An antibody Fv against the putative HNH nuclease YajD

The starting design was an antibody Fv that sat over an arginine-rich helix of the putative HNH nuclease YajD, with loops from both chains closing around it. Every structure and every change in binding described here was computed, not measured.

Target: MGFDYTSKRWERKRAAILRRDDYRCVWCRRYGRNRPAVVVHHIKHVDEYPELAYEDSNLVSLCQGCHNKAHPEKARAATYGRRY

Starting design: VH: QVQLVESGGGVVRPGRSLRLSCAASGFTFSDYDMNWVRQAPGKGLEWVAYITYDDDFTYYRDSVKGRFTISRDDSKNTLYLQMNSLRTEDTAVYYCARGGNGGDYGGIFTFALDVWGLGTTVTVSS VL: DIVMTQSPLSLSVTPGEPASISCRSSQSLLFYGGENYLDWYLQKPGHSPQLLIYLASNRASGVPDRFSGSGSGTEYTLKISRVEAEDVGVYYCMQDLMLPLTFGQGTKLEIK

Backbone model:
Amino acid sequence: MGFDYTSKRWERKRAAILRRDDYRCVWCRRYGRNRPAVVVHHIKHVDEYPELAYEDSNLVSLCQGCHNKAHPEKARAATYGRRY
Amino acid sequence: QVQLVESGGGVVRPGRSLRLSCAASGFTFSDYDMNWVRQAPGKGLEWVAYITYDDDFTYYRDSVKGRFTISRDDSKNTLYLQMNSLRTEDTAVYYCARGGNGGDYGGIFTFALDVWGLGTTVTVSS
Amino acid sequence: DIVMTQSPLSLSVTPGEPASISCRSSQSLLFYGGENYLDWYLQKPGHSPQLLIYLASNRASGVPDRFSGSGSGTEYTLKISRVEAEDVGVYYCMQDLMLPLTFGQGTKLEIK
């Protein structure tokens, strides 16, 4: 039902975006921080904008902390884990 | 209704300290980065300090670095600004301000200050 | 630090007439995702500032559609298509690209 983050197409795209971003969190530059990227984030959410799922301009490499800012409700659920 | 209410302002002599508080209500405080912004009498807005939602990072304007400390207590839904070694140029109305998050802005991180407190006045004079 | 320069610093407008305020940044505010990281605030007399426009062109919740933002890179404009009495106050741009956050000097809008 949702986007397939395990596909070969996604794996190749993710690798390309990480290389584009020098494996560093892009949003950390805005703070003056330099942290390694651990995810490739869809700026416009893939559930609402499936047509942008593979658009380079809709993709950004982030550290976990910046990814949590993009998805605070998911980050909060993961932090408190077993409560929904 | 989303609300921020500052307190702790007052009149002090140069070199003294004050601690400002900002009580948050109507939103999940622990989801948001927070800011302090000040406005000297008759002057424009001046950003002062930043703290991330997870308390992992703080940042300060150069003129207050080493003197001011921003902090938060998520269990009390409260933001703080500890102001040490106050100078006359620190005289201002101090606002706390909420930064945006991805849930509110379509997954885009923005520093936009979308909720502001009422302000608390700090006067540093001899 | 990114320097933000507003013009004019003061503006006097007849009710019902348009108004335009410019903001220039010392470096481009265009960033990944194609967004321009520039926000506009209004501070009405005796009140706290309020967010009007975020990311150059998006109206914040509750902001009337007579307010519009445009621009890219280093030059940005806030327009009010028909000024009303409640629009009086000081307008600030703020760069939203990186810390430290920096504001323009403000533009005071008055009614003739």

Residues are numbered sequentially along each chain. Target R30 and Y31 lay at the centre of the interface. R30 formed a salt bridge with light D96, hydrogen-bonded to the CDR-L3 backbone, and was surrounded by heavy F109 and F111 and light F31 and Y37. Target Y31 hydrogen-bonded to heavy D33 and rested against CDR-H2. Further out, heavy D56 paired with target R33 and R35, heavy D33 with target K69, and heavy D31 with target R76.

Trial 1 combined heavy G102->D, I108->G and F109->Y with light Y32->F. Heavy G102 had shared a backbone hydrogen bond with target K69, heavy I108 had touched target I43, and heavy F109 had nestled among target W27, R30, Y31 and K69. Light Y32 had rested on target V26. The variant's affinity was estimated to be far lower than that of the parent, meaning the best design so far. It could not be placed reliably on the target, so no single mutation could be blamed.

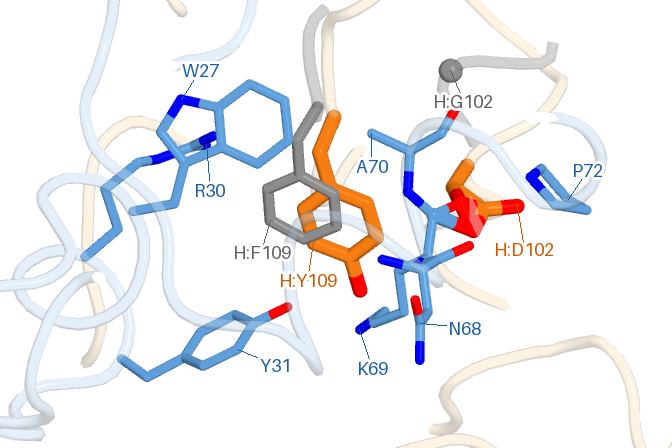
Heavy F109->Y and G102->D near target W27, R30, Y31 and K69, with old side chains gray, new ones orange and target residues blue. Dashes in these pictures mark polar contacts in a single prediction; some don't hold up in repeat predictions, and the text doesn't count them.

Trial 2 made heavy T52->W, G103->S and F111->R and light Y37->F. Heavy T52 had touched target Y31, light Y37 target R30, and heavy F111 both, while heavy G103 had grazed target A70 and P72. With these mutations, predicted affinity fell. Heavy W52 reached target G65, C66 and K69, but heavy R111 put a positive charge beside target R30. Heavy D33 lost its hydrogen bond and heavy D56 its salt bridges. Repulsion and crowding may both have contributed.

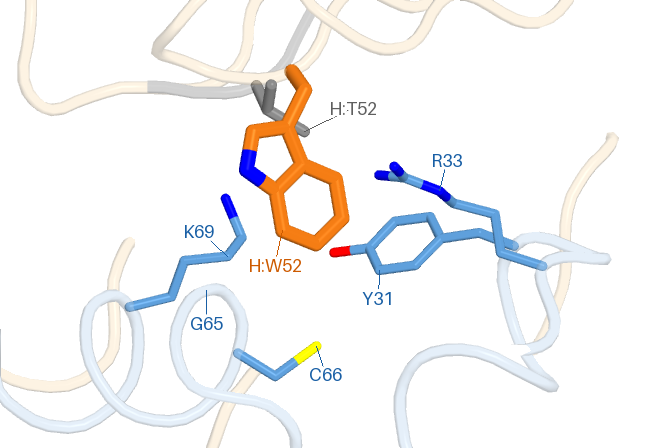
Heavy T52->W with target Y31, R33, G65, C66 and K69.

Trial 3 made heavy T52->I, D56->G, F57->R and G107->A. The first three positions had covered target Y31, R33 and R35, and heavy G107 had brushed the area around target W27. The variant was predicted to bind more loosely. Heavy I52 still touched target Y31, but heavy G56 held no steady contact and heavy R57 sat near target R35 and K69. Removing an acid and adding a base probably suited this positive patch poorly.

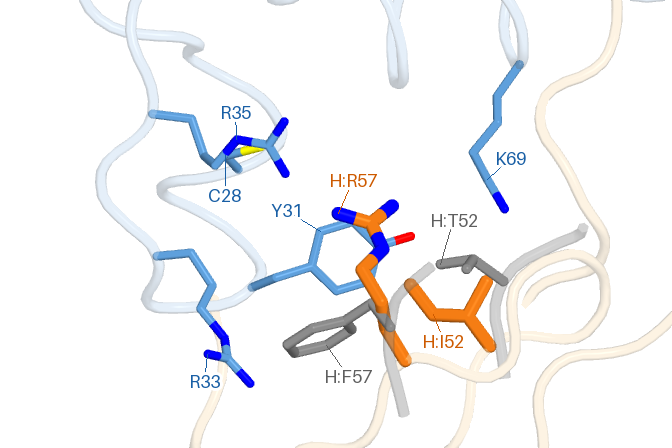
Heavy F57->R and T52->I with target Y31, R33, R35 and K69.

Trial 4 paired heavy N101->D with heavy G102->D. The asparagine had skimmed target K69 and P72, next to the glycine's backbone bond to K69. Versus the parent, the variant was predicted to be much the weaker binder. Again no reliable binding mode emerged. Heavy G102->D, shared with trial 1, was the natural suspect, although neither trial isolated it. A nearby lysine may not repay the cost of stripping water from a carboxylate.

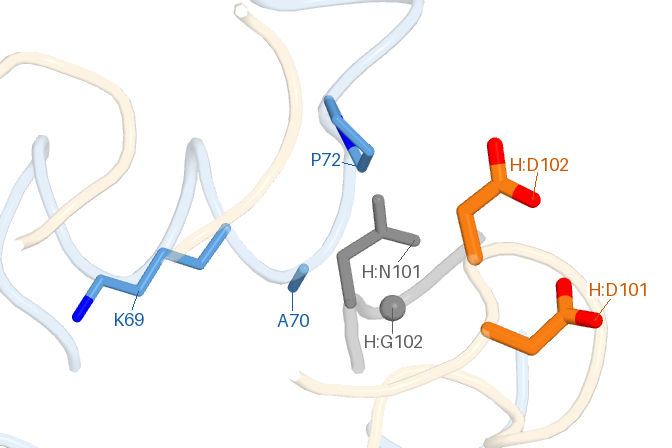
Heavy G102->D and N101->D, laid onto the parent's pose, with target K69, A70 and P72.

Trial 5 made heavy F57->E, replacing a ring that lay against target Y31 and R33. Relative to the parent, it was expected to bind about the same, and it was not kept. The glutamate formed salt bridges with target R33 and R35, while heavy D56 lost its own, and heavy Y59 took up contact with target Y31. The interactions seemed mostly to have changed hands.

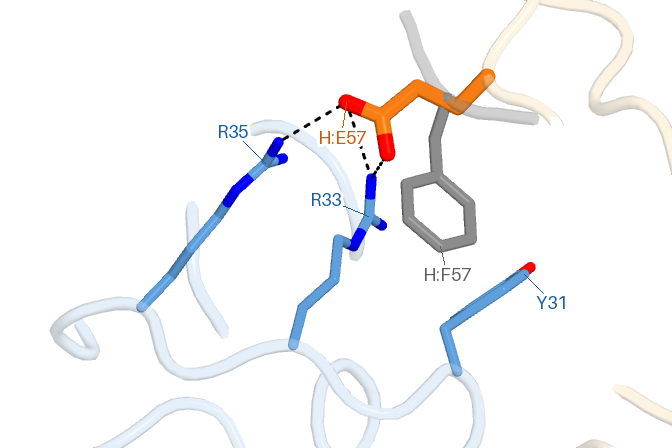
Heavy F57->E with target Y31, R33 and R35.

Trial 6 evaluated heavy I108->Y, at a CDR-H3 position resting on target I43. The computed effect on binding was favorable, and the variant became the parent. The tyrosine kept that contact and extended to target K44, while light Y32 gained contact with target R20 and D21. A broad ring can cover both an isoleucine and the aliphatic stem of a lysine, which may explain the gain.

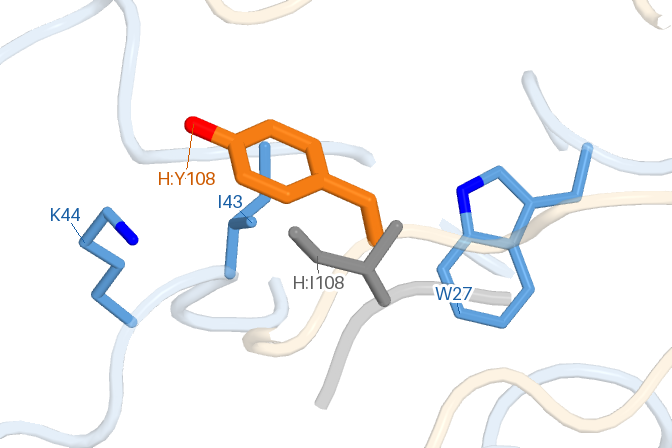
Heavy I108->Y with target W27, I43 and K44.

Trial 7 combined heavy Y50->T and G102->I. In this parent, heavy Y50 leaned on target Y31, and heavy G102 only grazed target W27 and K69. Affinity was estimated to be higher than the parent's, and both mutations were carried forward. Heavy T50 made no lasting contact, and heavy I102 lightly touched target W27, K69 and A70. Elsewhere, heavy D54 gained a salt bridge to target K69, heavy D56 lost its bridges, and heavy F57 left target Y31. The new side chains' own contacts did not explain the gain; CDR-H2 may have settled differently.

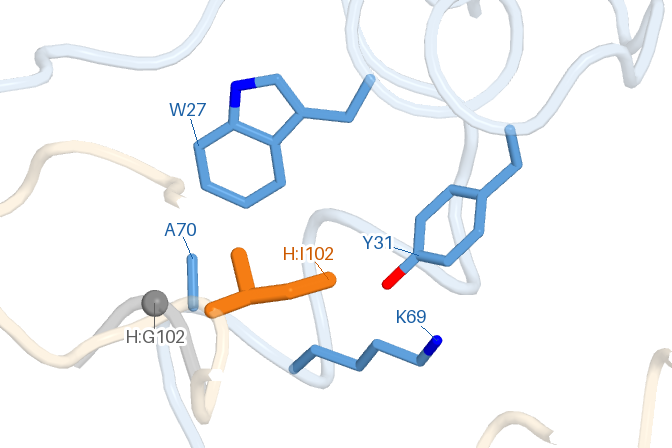
Heavy G102->I with target W27, Y31, K69 and A70.

Trial 8 made heavy Y59->F, at a CDR-H2 tyrosine that scarcely reached target Y31. Predicted affinity stayed about where it was, and the parent was retained. The phenylalanine lay against target Y31 and R33, but that closer fit apparently added little alone.

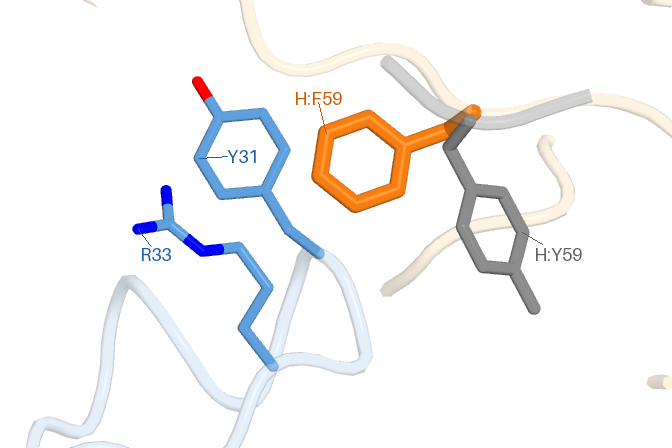
Heavy Y59->F with target Y31 and R33.

Trial 9 revisited heavy F57->E, where the ring now rested only on target R33. The variant was modelled as binding much like the parent and was set aside. The glutamate paired with target R35, and heavy Y59 hydrogen-bonded to target R33. These polar gains may simply have offset the lost packing.

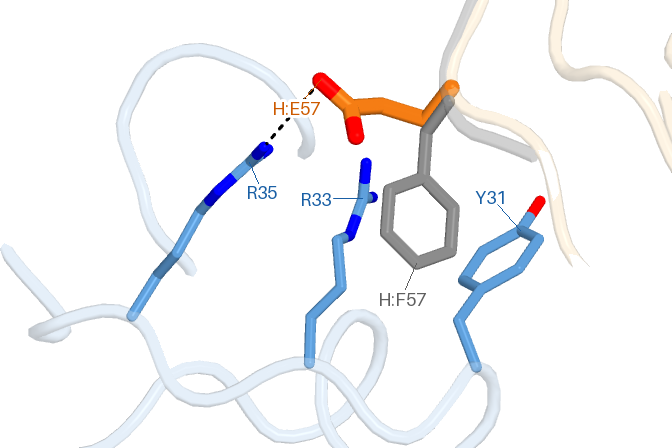
Heavy F57->E beside target Y31, R33 and R35.

Trial 10 made light M98->Y in CDR-L3, where the methionine touched target R30. Versus the parent, it was predicted to be about an equally good binder, and it was not adopted. The tyrosine spanned target R29 and R30, a wider contact that brought no clear benefit.

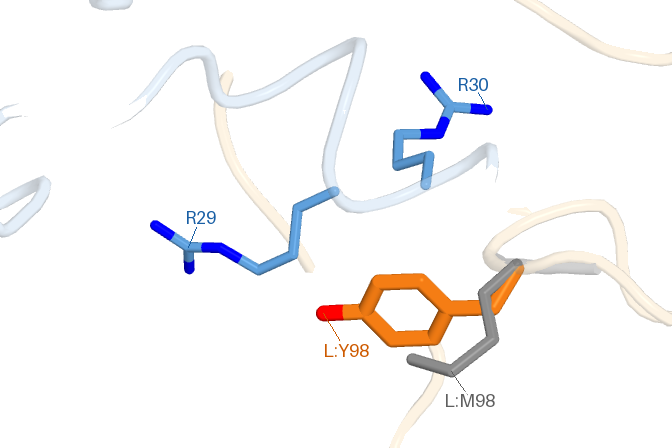
Light M98->Y with target R29 and R30.

Trial 11 combined heavy F57->E and Y59->F with light F31->L and M98->Y. Heavy F57 had lain on target R33 and heavy Y59 near target Y31; light F31 had covered target V26 and R30, and light M98 target R30. Relative to the parent, the combination was predicted to bind better, and it became the new parent. Heavy E57 bridged to target R33 and R35, heavy F59 lay against target Y31 and R33, and light Y98 spanned target R29 and R30. Light L31 kept only glancing contact. Plausibly heavy F59 supplied the aromatic packing while heavy E57 supplied charge. However, light F31->L had not been tested alone, so the credit could not be assigned.

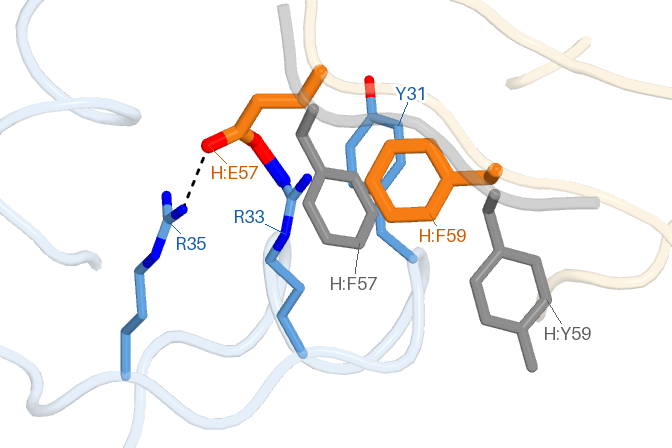
Heavy Y59->F and F57->E with target Y31, R33 and R35.

Trial 12 made heavy E57->F and Y108->G and light Y32->F and Y98->Q. Heavy E57 had paired with target R33 and R35, heavy Y108 had covered target I43, and light Y98 target R29 and R30. Light Y32 by now lay on target R20 and V26 and hydrogen-bonded to target D21 and R29. The computed effect on binding was unfavorable. Both phenylalanines kept their packing but lost the polar bonds, heavy G108 hardly reached the target, and light Q98 held only target R30. Any of these losses could have mattered.

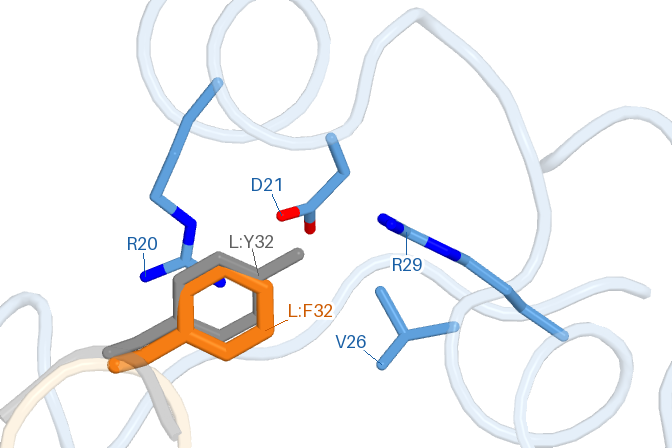
Light Y32->F with target R20, D21, V26 and R29.

Trial 13 made heavy F59->Y and Y108->G and light G34->L and Y98->Q. Heavy F59 had rested on target Y31 and R33, light G34 had skimmed target S57, and the two tyrosines had covered target I43, R29 and R30. Affinity was estimated to be lower than the parent's. Light L34 gained packing against target S57 and V60, and heavy Y59 hydrogen-bonded to target R33, but heavy E57 lost its hold on that arginine. Heavy G108 again left target I43 largely uncovered, a possible cost shared with trial 12.

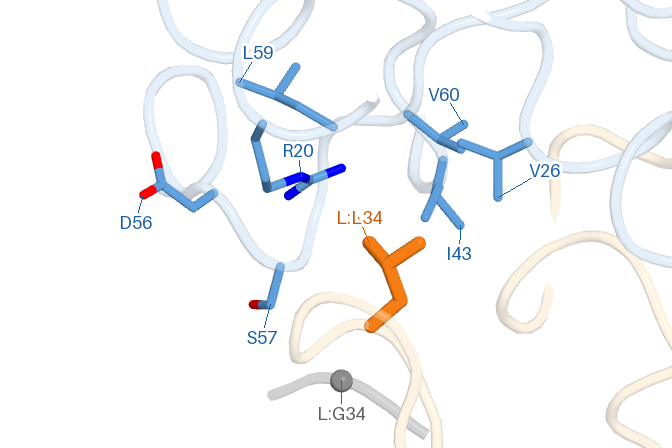
Light G34->L with target D56, S57, L59 and V60.

Trial 14 paired heavy F111->W with light Y32->G. The phenylalanine had sat against target R30 and Y31, and the tyrosine had engaged target R20, D21, V26 and R29. With this pair, predicted affinity fell. The tryptophan kept the same partners, whereas the glycine lost the hydrogen bonds and nearly all the packing. That pointed to the light chain mutation, though a poorly fitting tryptophan could not be excluded.

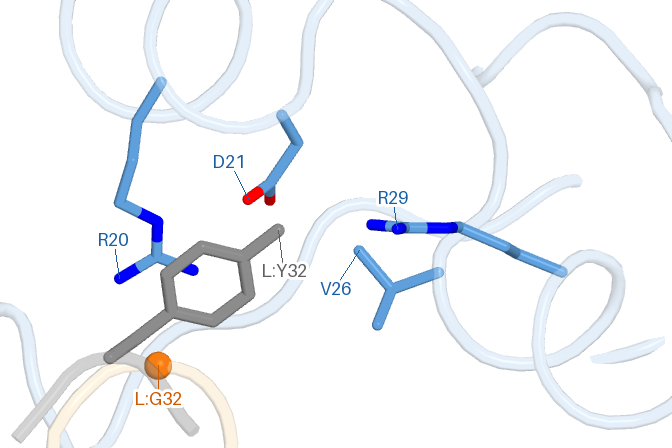
Light Y32->G with target R20, D21, V26 and R29.

Trial 15 made heavy Y108->I and light Y98->Q, replacing the ring on target I43 and the ring across target R29 and R30. The variant was predicted to bind much like the parent, which stayed in place. Heavy I108 lightly touched target I43 and K44, and light Q98 kept target R30. The glutamine was therefore unlikely to explain trials 12 and 13 by itself. The advantage of heavy Y108 in trial 6 was not evident here, and the contacts did not show why.

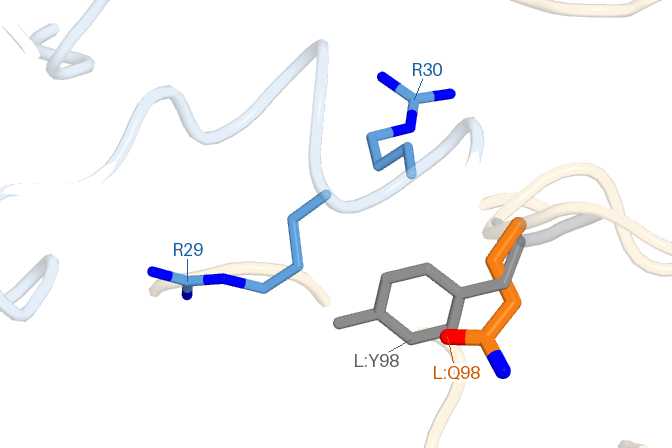
Light Y98->Q with target R29 and R30.

The best design overall came from trial 11. It carried heavy Y50->T, F57->E, Y59->F, G102->I and I108->Y, with light F31->L and M98->Y. Its interface was modelled with confidence, and it was predicted to bind far better than the start.

Final design: VH: QVQLVESGGGVVRPGRSLRLSCAASGFTFSDYDMNWVRQAPGKGLEWVATITYDDDETFYRDSVKGRFTISRDDSKNTLYLQMNSLRTEDTAVYYCARGGNIGDYGGYFTFALDVWGLGTTVTVSS VL: DIVMTQSPLSLSVTPGEPASISCRSSQSLLLYGGENYLDWYLQKPGHSPQLLIYLASNRASGVPDRFSGSGSGTEYTLKISRVEAEDVGVYYCMQDLYLPLTFGQGTKLEIK

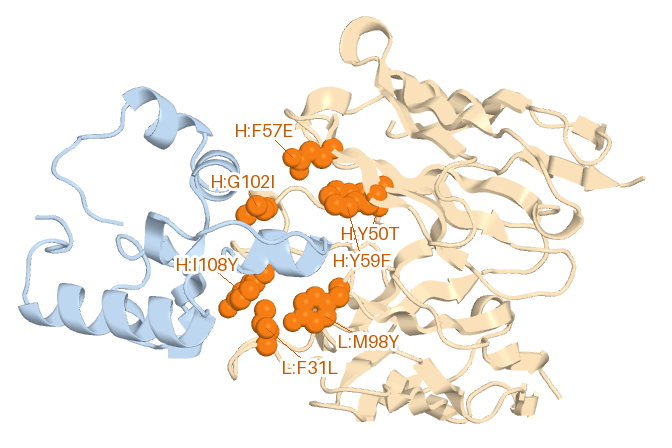
The whole final complex, with the target pale blue, the binder pale orange and side chains that differ from the start as orange spheres.

The predictions favored a binder that enclosed target R30 and Y31 with aromatic rings at heavy 109 and 111 and light 37, acids at light 96 and heavy 33, and backbone hydrogen bonds from CDR-L3. Around that core, they favored a tyrosine at light 32 to pack and hydrogen-bond, and a substantial hydrophobic or aromatic side chain at heavy 108 over target I43. Isoleucine at heavy 102, which ended up against target W27, was favored together with threonine at heavy 50. Glutamate at heavy 57 facing target R33 and R35, with phenylalanine beside it at heavy 59, was favored only in a combination that also changed light 31 and 98. The predictions argued against aspartate at heavy 102, arginine at heavy 57 or 111, and glycine at heavy 108 or light 32, though each of those warnings came from variants carrying more than one mutation.